# Shaping an antibody against an EthD domain

Our target is an EthD domain-containing protein from Sandarakinorhabdus. The site is a largely helical surface with adjoining loops, and our binder is an antibody Fv. Nothing here is measured in an experiment: structures and binding effects alike are computational predictions.

Here is the target: MAMAKLVVTYPADPGATFDRDYYVKVHLPLCQQHFGPAGMTGGEALFPLADDSPFLCLGILSFTDPAAIGAAMAVPGVGEVFADIANFTSVQPTATAMA

And our starting design: VH: EVQLVQSGAEVKKPGESLKISCKGSGYDFTHQIIGWVRQMPGKGLEWMGIIIFSKGRSRYSPSFQGQVTISADKSISTAYLQWSSLKASDTAMYYCARLEFLGMTFVFDIWGQGTMVTVSS VL: DIQMTQSPSTLSASVGDRVTITCRASQSIGSNLAWYQQRPGKAPKLLIYKASNLHSGVPSRFSGSGSGTEFTLTISSLQPDDFATYYCQHDKQFQPSFTFGQGTKVEIK

Here is the predicted structure of the unmutated complex.
């Protein structure tokens, strides 16, 4: 399929915090609310099973196609989504488009 | 055209309360983020905090946490900055500014004209 | 905490001069730096974002460069409206937090 994913990586920096419930119950729905019109089809969170993981979380945002990821970055509410990151984590995420 | 218009200058005494406003126009402010910036006389710019209109959620600079309240009324596209008890050291120019997401960074791209607050006995 | 230090604090120049203002971050901030102009009695105005991108409506005589810890704002040929105070500002991107430099005042010689 020509679907695309934006894989958002939250690194396990020393002293880092991550609010799992907030991410799943508040942040991912916020992403869907703003990015849905641009082609986001779903979001999921993956949490490490082991305490020594290099990641606190991998957020996976699914899109209809690669162009939809770019369109999402131009939606009116994009700033609100990115400003919400501070409400659940102390780290700077990185994001990679993947197929 | 997006504009931010602030309430007028204020002359107050120590211990009094104050709420100043920043009204946006020319665009749908539903998803806007507005920040407040202080400039003490002859000094530079200091970020105080931001508010996300859609959620009414504020985030403060550590220096201003607990010192002021930032709020919004999204029905009238207005952000507020408020003190419960003013001090002489609050004498300053206060700007509101739109926080915009450009080039994967946040910047203050549109500024209000400023509200001068003078607090003296 | 990241500190932003500008140099010089004050600069005297004539119309037509090339002016360079420096901003140094206490630790690497990548390219997450903006420049603002504040003319006397006026609100600040965004000039440059992400170290080198000229904001809409800003004259091309303004340019920015740098990454990491050292950044410059250059005015290629100073105009009368450019006598102002200039501020650099770092943003903590996904952790919205903003630190301004102390400012550089550009005065008429």
């Amino acid at each position: 399929m020509a679907m695309a994913k934006l894989v958002v990586t939250y690194p396990a920096d020393p002293g880092a915090t991550f609010d799992r419930d907030y991410y799943v119950k508040v942040h991912l729905p916020l992403c869907q609310q703003h990015f849905g019109p641009a082609g986001m089809t779903g979001g999921e969170a993956l949490f490490p099973l082991a305490d020594d993981s290099p990641f606190l979380c991998l957020g996976i945002l699914s899109f209809t196609d690669p162009a939809a990821i770019g369109a999402a970055m131009a939606v009116p509410g994009v700033g609100e989504v990115f400003a919400d990151i501070a409400n659940f984590t102390s780290v700077q995420p990185t994001a990679t488009a993947m197929a | 055209e997006v504009q931010l218009v602030q309430s007028g200058a204020e002359v107050k005494k120590p211990g009094e309360s104050l709420k100043i406003s920043c009204k946006g126009s020319g665009y749908d402010f539903t998803h806007q983020i507005i920040g407040w910036v202080r400039q003490m006389p002859g000094k530079g710019l200091e970020w105080m905090g931001i508010i996300i209109f859609s959620k009414g959620r504020s985030r403060y600079s550590p220096s201003f946490q607990g010192q002021v309240t930032i709020s919004a009324d999204k029905s009238i596209s207005t952000a507020y900055l408020q003190w419960s008890s003013l001090k002489a050291s609050d004498t300053a120019m206060y700007y509101c500014a739109r926080l915009e997401f450009l080039g994967m960074t946040f910047v203050f791209d549109i500024w209000g004209q400023g509200t001068m607050v003078t607090v003296s006995s | 905490d990241i500190q932003m230090t500008q140099s010089p604090s004050t600069l005297s120049a004539s119309v037509g001069d090339r002016v360079t203002i420096t901003c140094r971050a206490s630790q690497s901030i990548g390219s997450n730096l903006a420049w603002y102009q504040q003319r006397p009695g006026k609100a600040p105005k965004l000039l440059i974002y992400k170290a080198s991108n000229l904001h809409s409506g800003v004259p091309s005589r303004f340019s920015g460069s740098g990454s990491g810890t050292e950044f410059t704002l250059t005015i290629s040929s100073l105009q009368p409206d450019d006598f102002a105070t200039y501020y650099c500002q770092h943003d903590k991107q996904f952790q919205p937090s903003f630190t301004f430099g102390q400012g550089t005042k550009v005065e008429i010689k």

Numbering runs sequentially along each chain. Binder residues carry H: for heavy or L: for light, and target residues have no prefix. Each variant is built on the running best.

## The heavy-chain loops against the helices

We begin with H:S54P and H:F101R. The serine hydrogen-bonds to Glu80, and the phenylalanine lies against Val78, Gly79 and Phe82. The predicted interaction loses much of its strength against the starting design, which we keep. No reliable pose emerges. Plausibly, proline cannot replace the hydroxyl, and arginine's charge suits the nonpolar patch poorly.

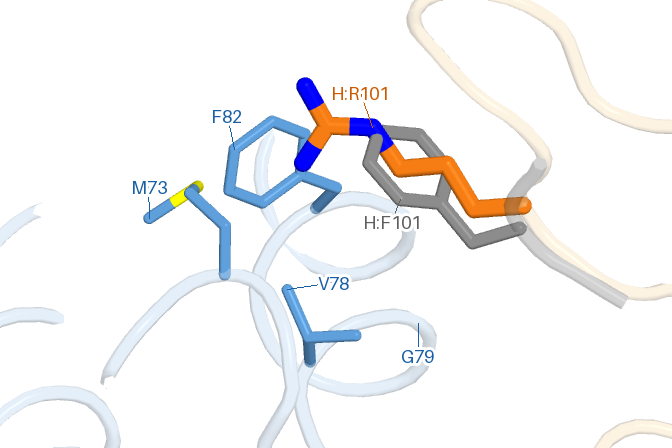
H:F101R laid onto the earlier pose, with the old side chain gray, the new one orange, and target residues including Val78 and Phe82 blue. Only one of the repeated predictions is pictured each time, with dashes for its possible hydrogen bonds; only those that persist from model to model count as bonds in the text.

Next come H:I33V, H:R59G and H:F101L. The isoleucine grazes Gly79, Glu80 and Ala83, the arginine grazes Ala86, and the phenylalanine covers that nonpolar patch. Against the running best, this variant loses heavily on predicted affinity. All three side chains shrink, but without a dependable pose, contacts cannot explain the loss.

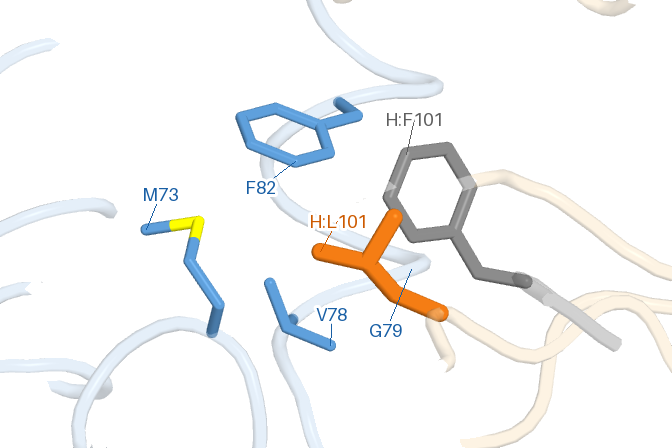
H:F101L beside target Met73, Val78, Gly79 and Phe82.

Now we evaluate H:I52Y, H:R57Q and L:K92Q. The isoleucine touches Glu80, the arginine touches Asn87, and the lysine's backbone hydrogen-bonds to Gln92. This binder is predicted to bind far more weakly than the running best. Its placement is uncertain, so crowding by the larger tyrosine is only a guess.

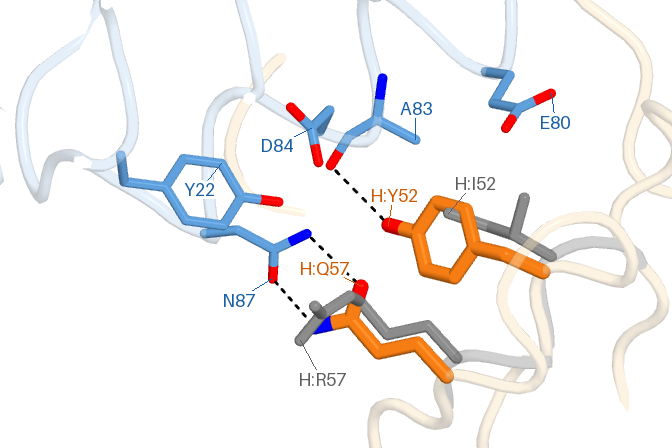
H:I52Y and H:R57Q near target Tyr22, Glu80, Asp84 and Asn87.

Take H:K55I, H:F101L and L:Q95P. The lysine rests on Leu30 and the phenylalanine on its patch, while the glutamine touches Ala86 and Ser90 and bonds to the backbone of Thr89 and Val91. Under this variant, interaction is expected to be favoured, and it becomes the running best.

H:Ile55 reaches Val26, Leu30 and Asp84, and H:Ile52 gains Ala83 and Asp84. H:Leu101 keeps Gly79 and Phe82, while L:Pro95 only brushes Ala86. Better nonpolar packing may outweigh the lost hydrogen bonds, though no substitution is tested alone.

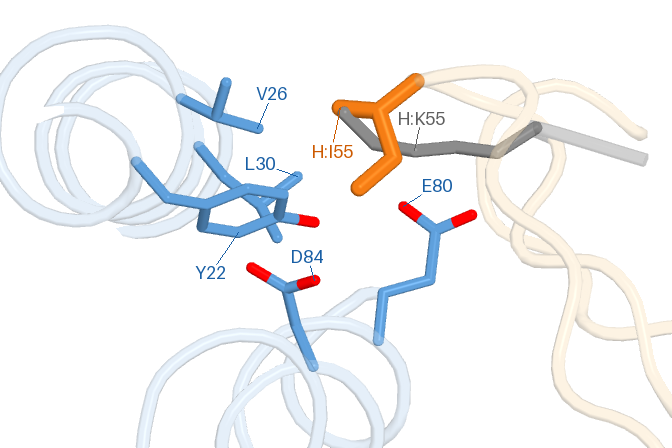
H:K55I beside target Val26, Leu30 and Asp84.

## CDR-H1 and the Pro76–Gly77 loop

Our next case is H:Q32H with H:I33V. The glutamine skims Glu80, and the isoleucine now sits against Gly79 and Glu80. As modelled, the pair appears to enhance binding greatly, so we carry both forward.

H:His32 lies on Pro76 and Gly77, and H:Val33 retains Glu80. New hydrogen bonds join H:His31 and H:Ser54 to Gln33, and H:Glu100 to the Gly77 backbone. A flat ring beside a smaller neighbour may let the loops settle together.

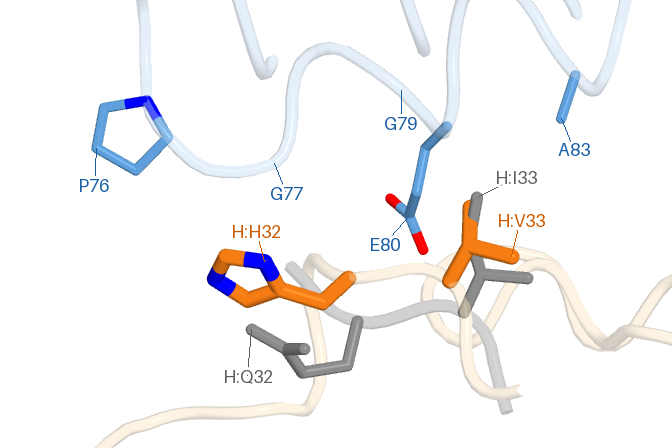
H:I33V and H:Q32H with target Pro76, Gly77 and Glu80.

What about H:H32Q, H:V33L and H:L101F? The outgoing histidine touches Pro76 and Gly77, the valine Glu80, and the leucine Val78 and Phe82. Per the model, this probably lowers affinity, so we set it aside. H:Gln32 bonds to Pro76 and Glu80, and both larger residues reach Gly79. However, H:Glu100 loses its bond to Gly77, which may matter more.

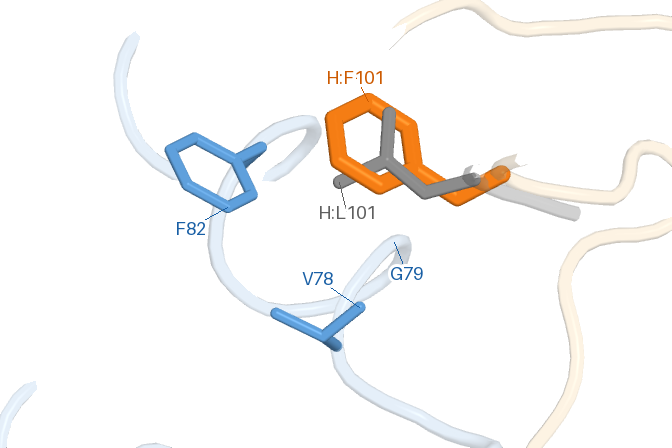
H:L101F against target Val78, Gly79 and Phe82.

Then we have H:V33I and H:T105S. The valine contacts Glu80, and the threonine has no steady partner. The modelled interaction loses strength against the running best. H:Ser105 also stays clear, and H:Ile33 adds Gly79, but H:His32 and H:Glu100 both let go of Gly77. Perhaps the extra bulk nudges the neighbouring histidine.

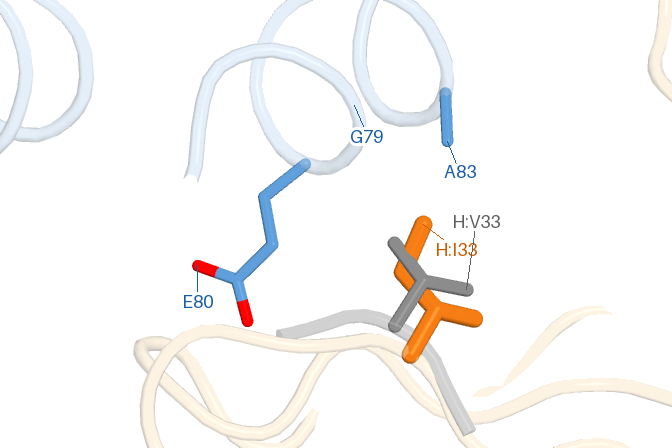
H:V33I beside target Gly79, Glu80 and Ala83.

## CDR-L3 and the heavy-chain loops

Here H:V33I comes with H:G103L and L:F94Y. The valine touches Glu80, the glycine makes no lasting contact, and the phenylalanine spans Ile85, Ala86 and Ser90 through Gln92. Against the running best, the variant loses on computed affinity.

L:Tyr94 covers Ile85, Gln92 and Pro93, H:Leu103 finds no partner, and H:Ile33 again adds Gly79. H:His31 loses its Gln33 bond and H:His32 leaves Pro76, again suggesting that isoleucine unsettles this loop.

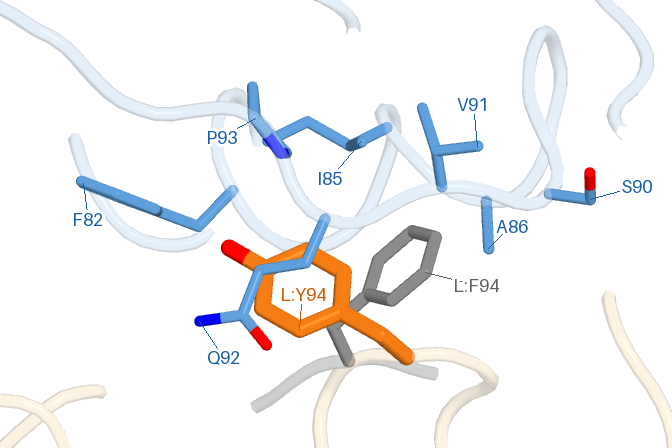
L:F94Y among target Ile85, Ala86, Gln92 and Pro93.

We next evaluate H:D28N, H:H32Q, H:L101F and L:Q93S. The aspartate has no steady contact, the histidine covers Pro76 and Gly77, the leucine meets Val78 and Phe82, and the glutamine brushes Phe82. This binder is expected to bind more weakly than the running best.

H:Asn28 and H:Gln32 only graze the target, L:Ser93 stays clear, and H:Phe101 adds Gly79. The cost may lie in the hydrogen bonds lost between H:Ser54 and Gln33 and between H:Glu100 and Gly77.

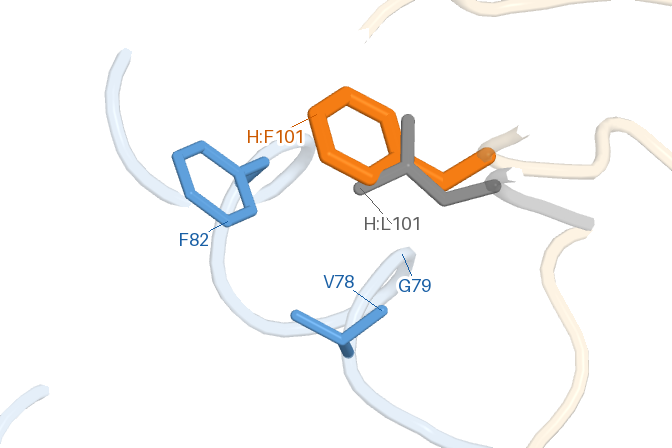
H:L101F with target Val78, Gly79 and Phe82.

Consider H:H32Q, H:M104F, L:Q93S and L:F94Y. The methionine rests on Phe82, and the others start with the contacts we have just seen. Under this variant, interaction is predicted to be disfavoured.

H:Phe104 adds Met73, L:Tyr94 bonds to the backbone of Thr89 and Val91, and H:Gln32 bonds to Pro76 and Glu80. Yet H:Glu100 loses Gly77 and L:Pro96 loses Ala83, and the new contacts apparently fail to compensate.

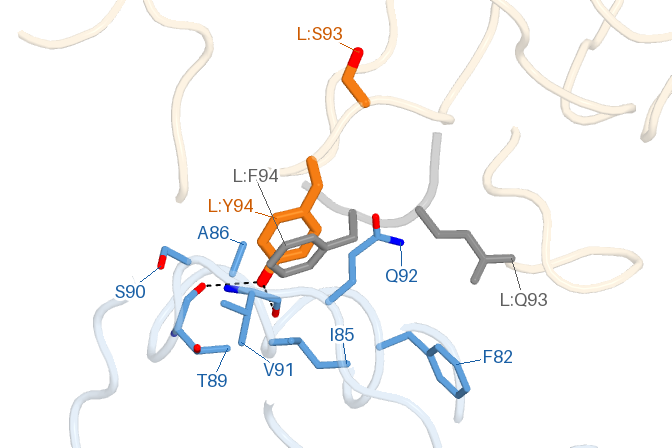
L:F94Y and L:Q93S near target Phe82, Thr89 and Val91.

## Around Glu80 and Ala83

Now take H:H31Y, H:R57L, H:L101F and H:F106S. The histidine bonds to Gln33, the arginine touches Tyr22, the leucine meets Val78 and Phe82, and the phenylalanine covers Gly79, Phe82 and Ala83. Per the model, affinity probably drops sharply. We get no trustworthy pose, but trading a central aromatic ring for serine could remove important packing.

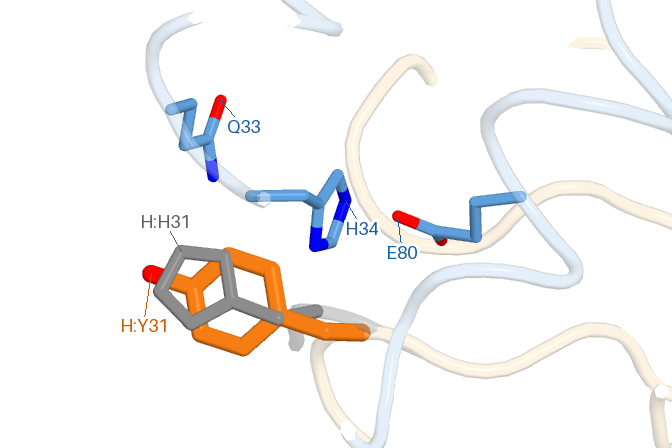
H:H31Y beside target Gln33, His34 and Glu80.

The following case is H:I52H with H:E100T. The isoleucine lies across Glu80, Ala83 and Asp84, and the glutamate bonds to Gly77. As modelled, this appears to impair binding severely.

H:His52 keeps the same partners, but H:Thr100 has none, H:His32 slips off Gly77 and H:Ile55 leaves Leu30. Threonine is probably too short to make the bond, although the more polar histidine may share the blame.

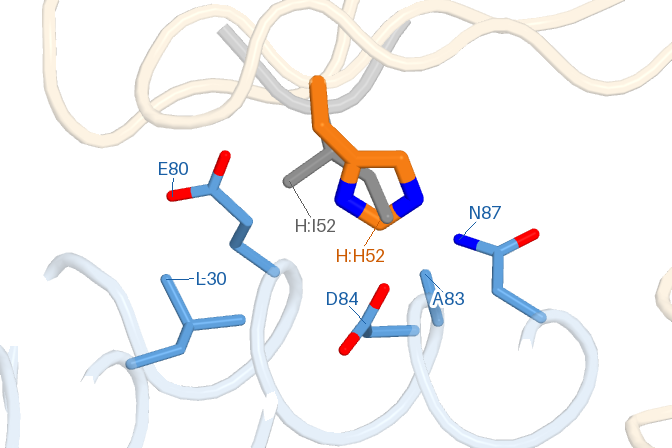
H:I52H against target Glu80, Ala83 and Asp84.

Now H:H32Q and H:V33L join H:G56L. The histidine covers Pro76 and Gly77, the valine touches Glu80, and the glycine has no steady partner. The predicted interaction roughly keeps the strength of the running best, which stays in place.

H:Gln32 bonds through its backbone to Glu80, H:Leu33 adds Gly79 and Ala83, and H:Leu56 stays clear. Unlike in the other H:H32Q variants, the bond from H:Glu100 to Gly77 survives, which may explain the tie.

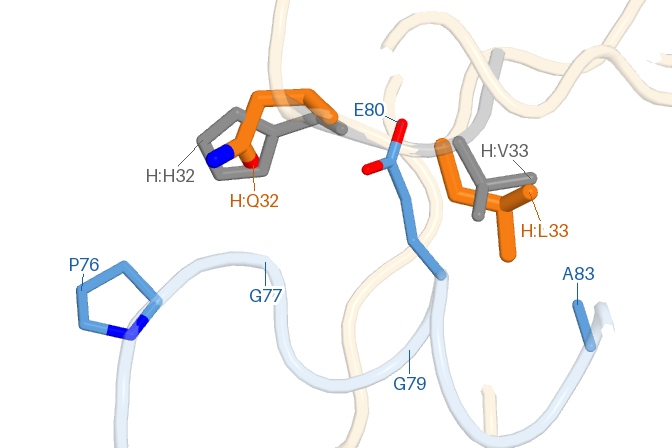
H:V33L and H:H32Q with target Pro76, Gly77, Glu80 and Ala83.

## CDR-H2 and its neighbours

We turn to H:S54A, H:I55N, H:R59K and H:F106I. The serine bonds to Gln33 and Glu80, and the arginine to Ala86 and Asn87. The isoleucine covers Val26 and Leu30, and the phenylalanine Gly79, Phe82 and Ala83. Against the running best, this variant loses badly on predicted affinity. It has no convincing pose, perhaps because polar bonds and nonpolar packing suffer together.

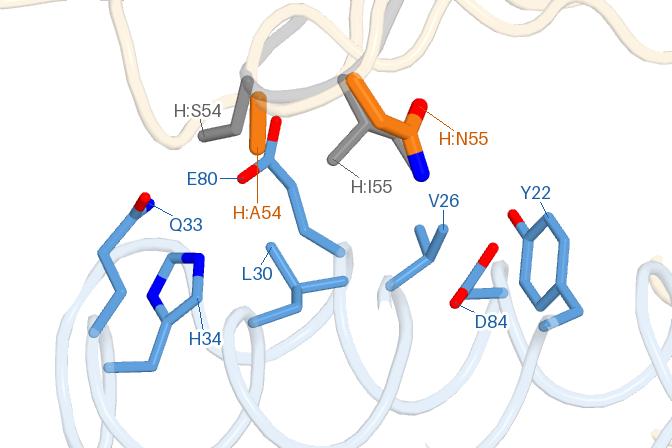
H:S54A and H:I55N laid onto the earlier pose, near target Val26, Leu30, Gln33 and Glu80.

We evaluate H:Y27V, H:I50K and H:I55K. The tyrosine skims Pro76, H:Ile50 skims Ala83, and H:Ile55 sits on Val26 and Leu30. This binder is computed to bind far more weakly than the running best, and cannot be placed reliably. The starting design accommodates H:Lys55, so a buried charge at H:50 or lost loop support at H:27 may contribute.

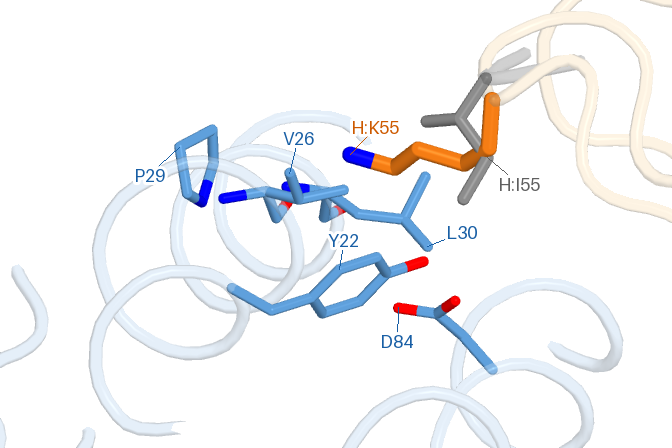
H:I55K laid onto the earlier pose, beside target Val26, Leu30 and Asp84.

Consider H:F53L, L:D91S, L:Q93I and L:F94Y. The H:Phe53 backbone bonds to Glu80, the aspartate has no steady contact, the glutamine brushes Phe82, and L:Phe94 spans Ile85, Ala86 and Ser90 through Gln92. Under this variant, interaction is predicted to be favoured, and we keep all four.

L:Ile93 now presses against Phe82, L:Tyr94 covers Ile85, Gln92 and Pro93, and L:Ser91 stays clear. H:Leu53 preserves the backbone bond, while H:His32 gains bonds to Gly77 and Glu80. A nonpolar partner for Phe82 plausibly helps, but the credit belongs to the set.

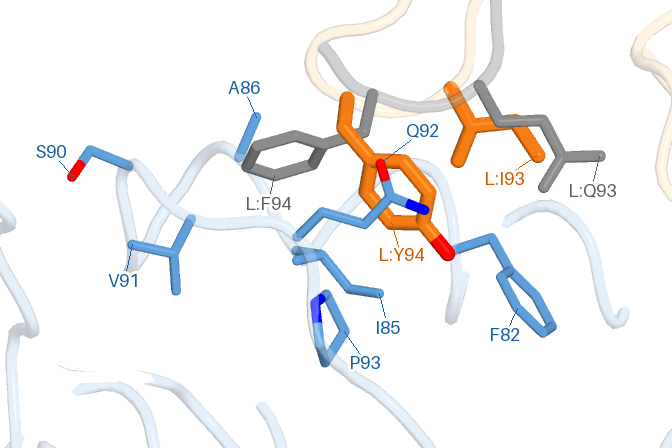
L:F94Y and L:Q93I with target Phe82, Ile85, Gln92 and Pro93.

## The whole interface

That variant is our best overall, with a confidently modelled interface and predicted binding far better than at the start.

Its sequence is: VH: EVQLVQSGAEVKKPGESLKISCKGSGYDFTHHVIGWVRQMPGKGLEWMGIIILSIGRSRYSPSFQGQVTISADKSISTAYLQWSSLKASDTAMYYCARLELLGMTFVFDIWGQGTMVTVSS VL: DIQMTQSPSTLSASVGDRVTITCRASQSIGSNLAWYQQRPGKAPKLLIYKASNLHSGVPSRFSGSGSGTEFTLTISSLQPDDFATYYCQHSKIYPPSFTFGQGTKVEIK

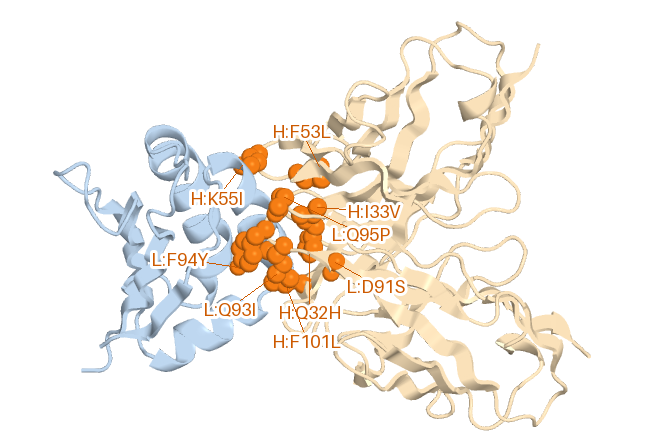
The final complex, with the target pale blue, the binder pale orange, and side chains that differ from the start as orange spheres.

So what does this target want? Around Gly77 and Glu80, the predictions favour a polar network: histidine at H:32, glutamate at H:100, and serine at H:54, which also reaches Gln33. Beside them they favour a compact valine at H:33, though leucine is tolerated in one combination.

Around Phe82, they favour a nonpolar cluster of H:Leu101, H:Met104, H:Phe106 and L:Ile93, with an aromatic ring at L:94 over Ile85 and Gln92. Isoleucines at H:52 and H:55 pack along the helices, and arginines at H:57 and H:59 reach Asn87.

Every variant combines substitutions, so these preferences remain inferences. Still, the predictions argue against putting charged or small polar residues in the packing positions, and against gaining contacts at the expense of the hydrogen bond to Gly77.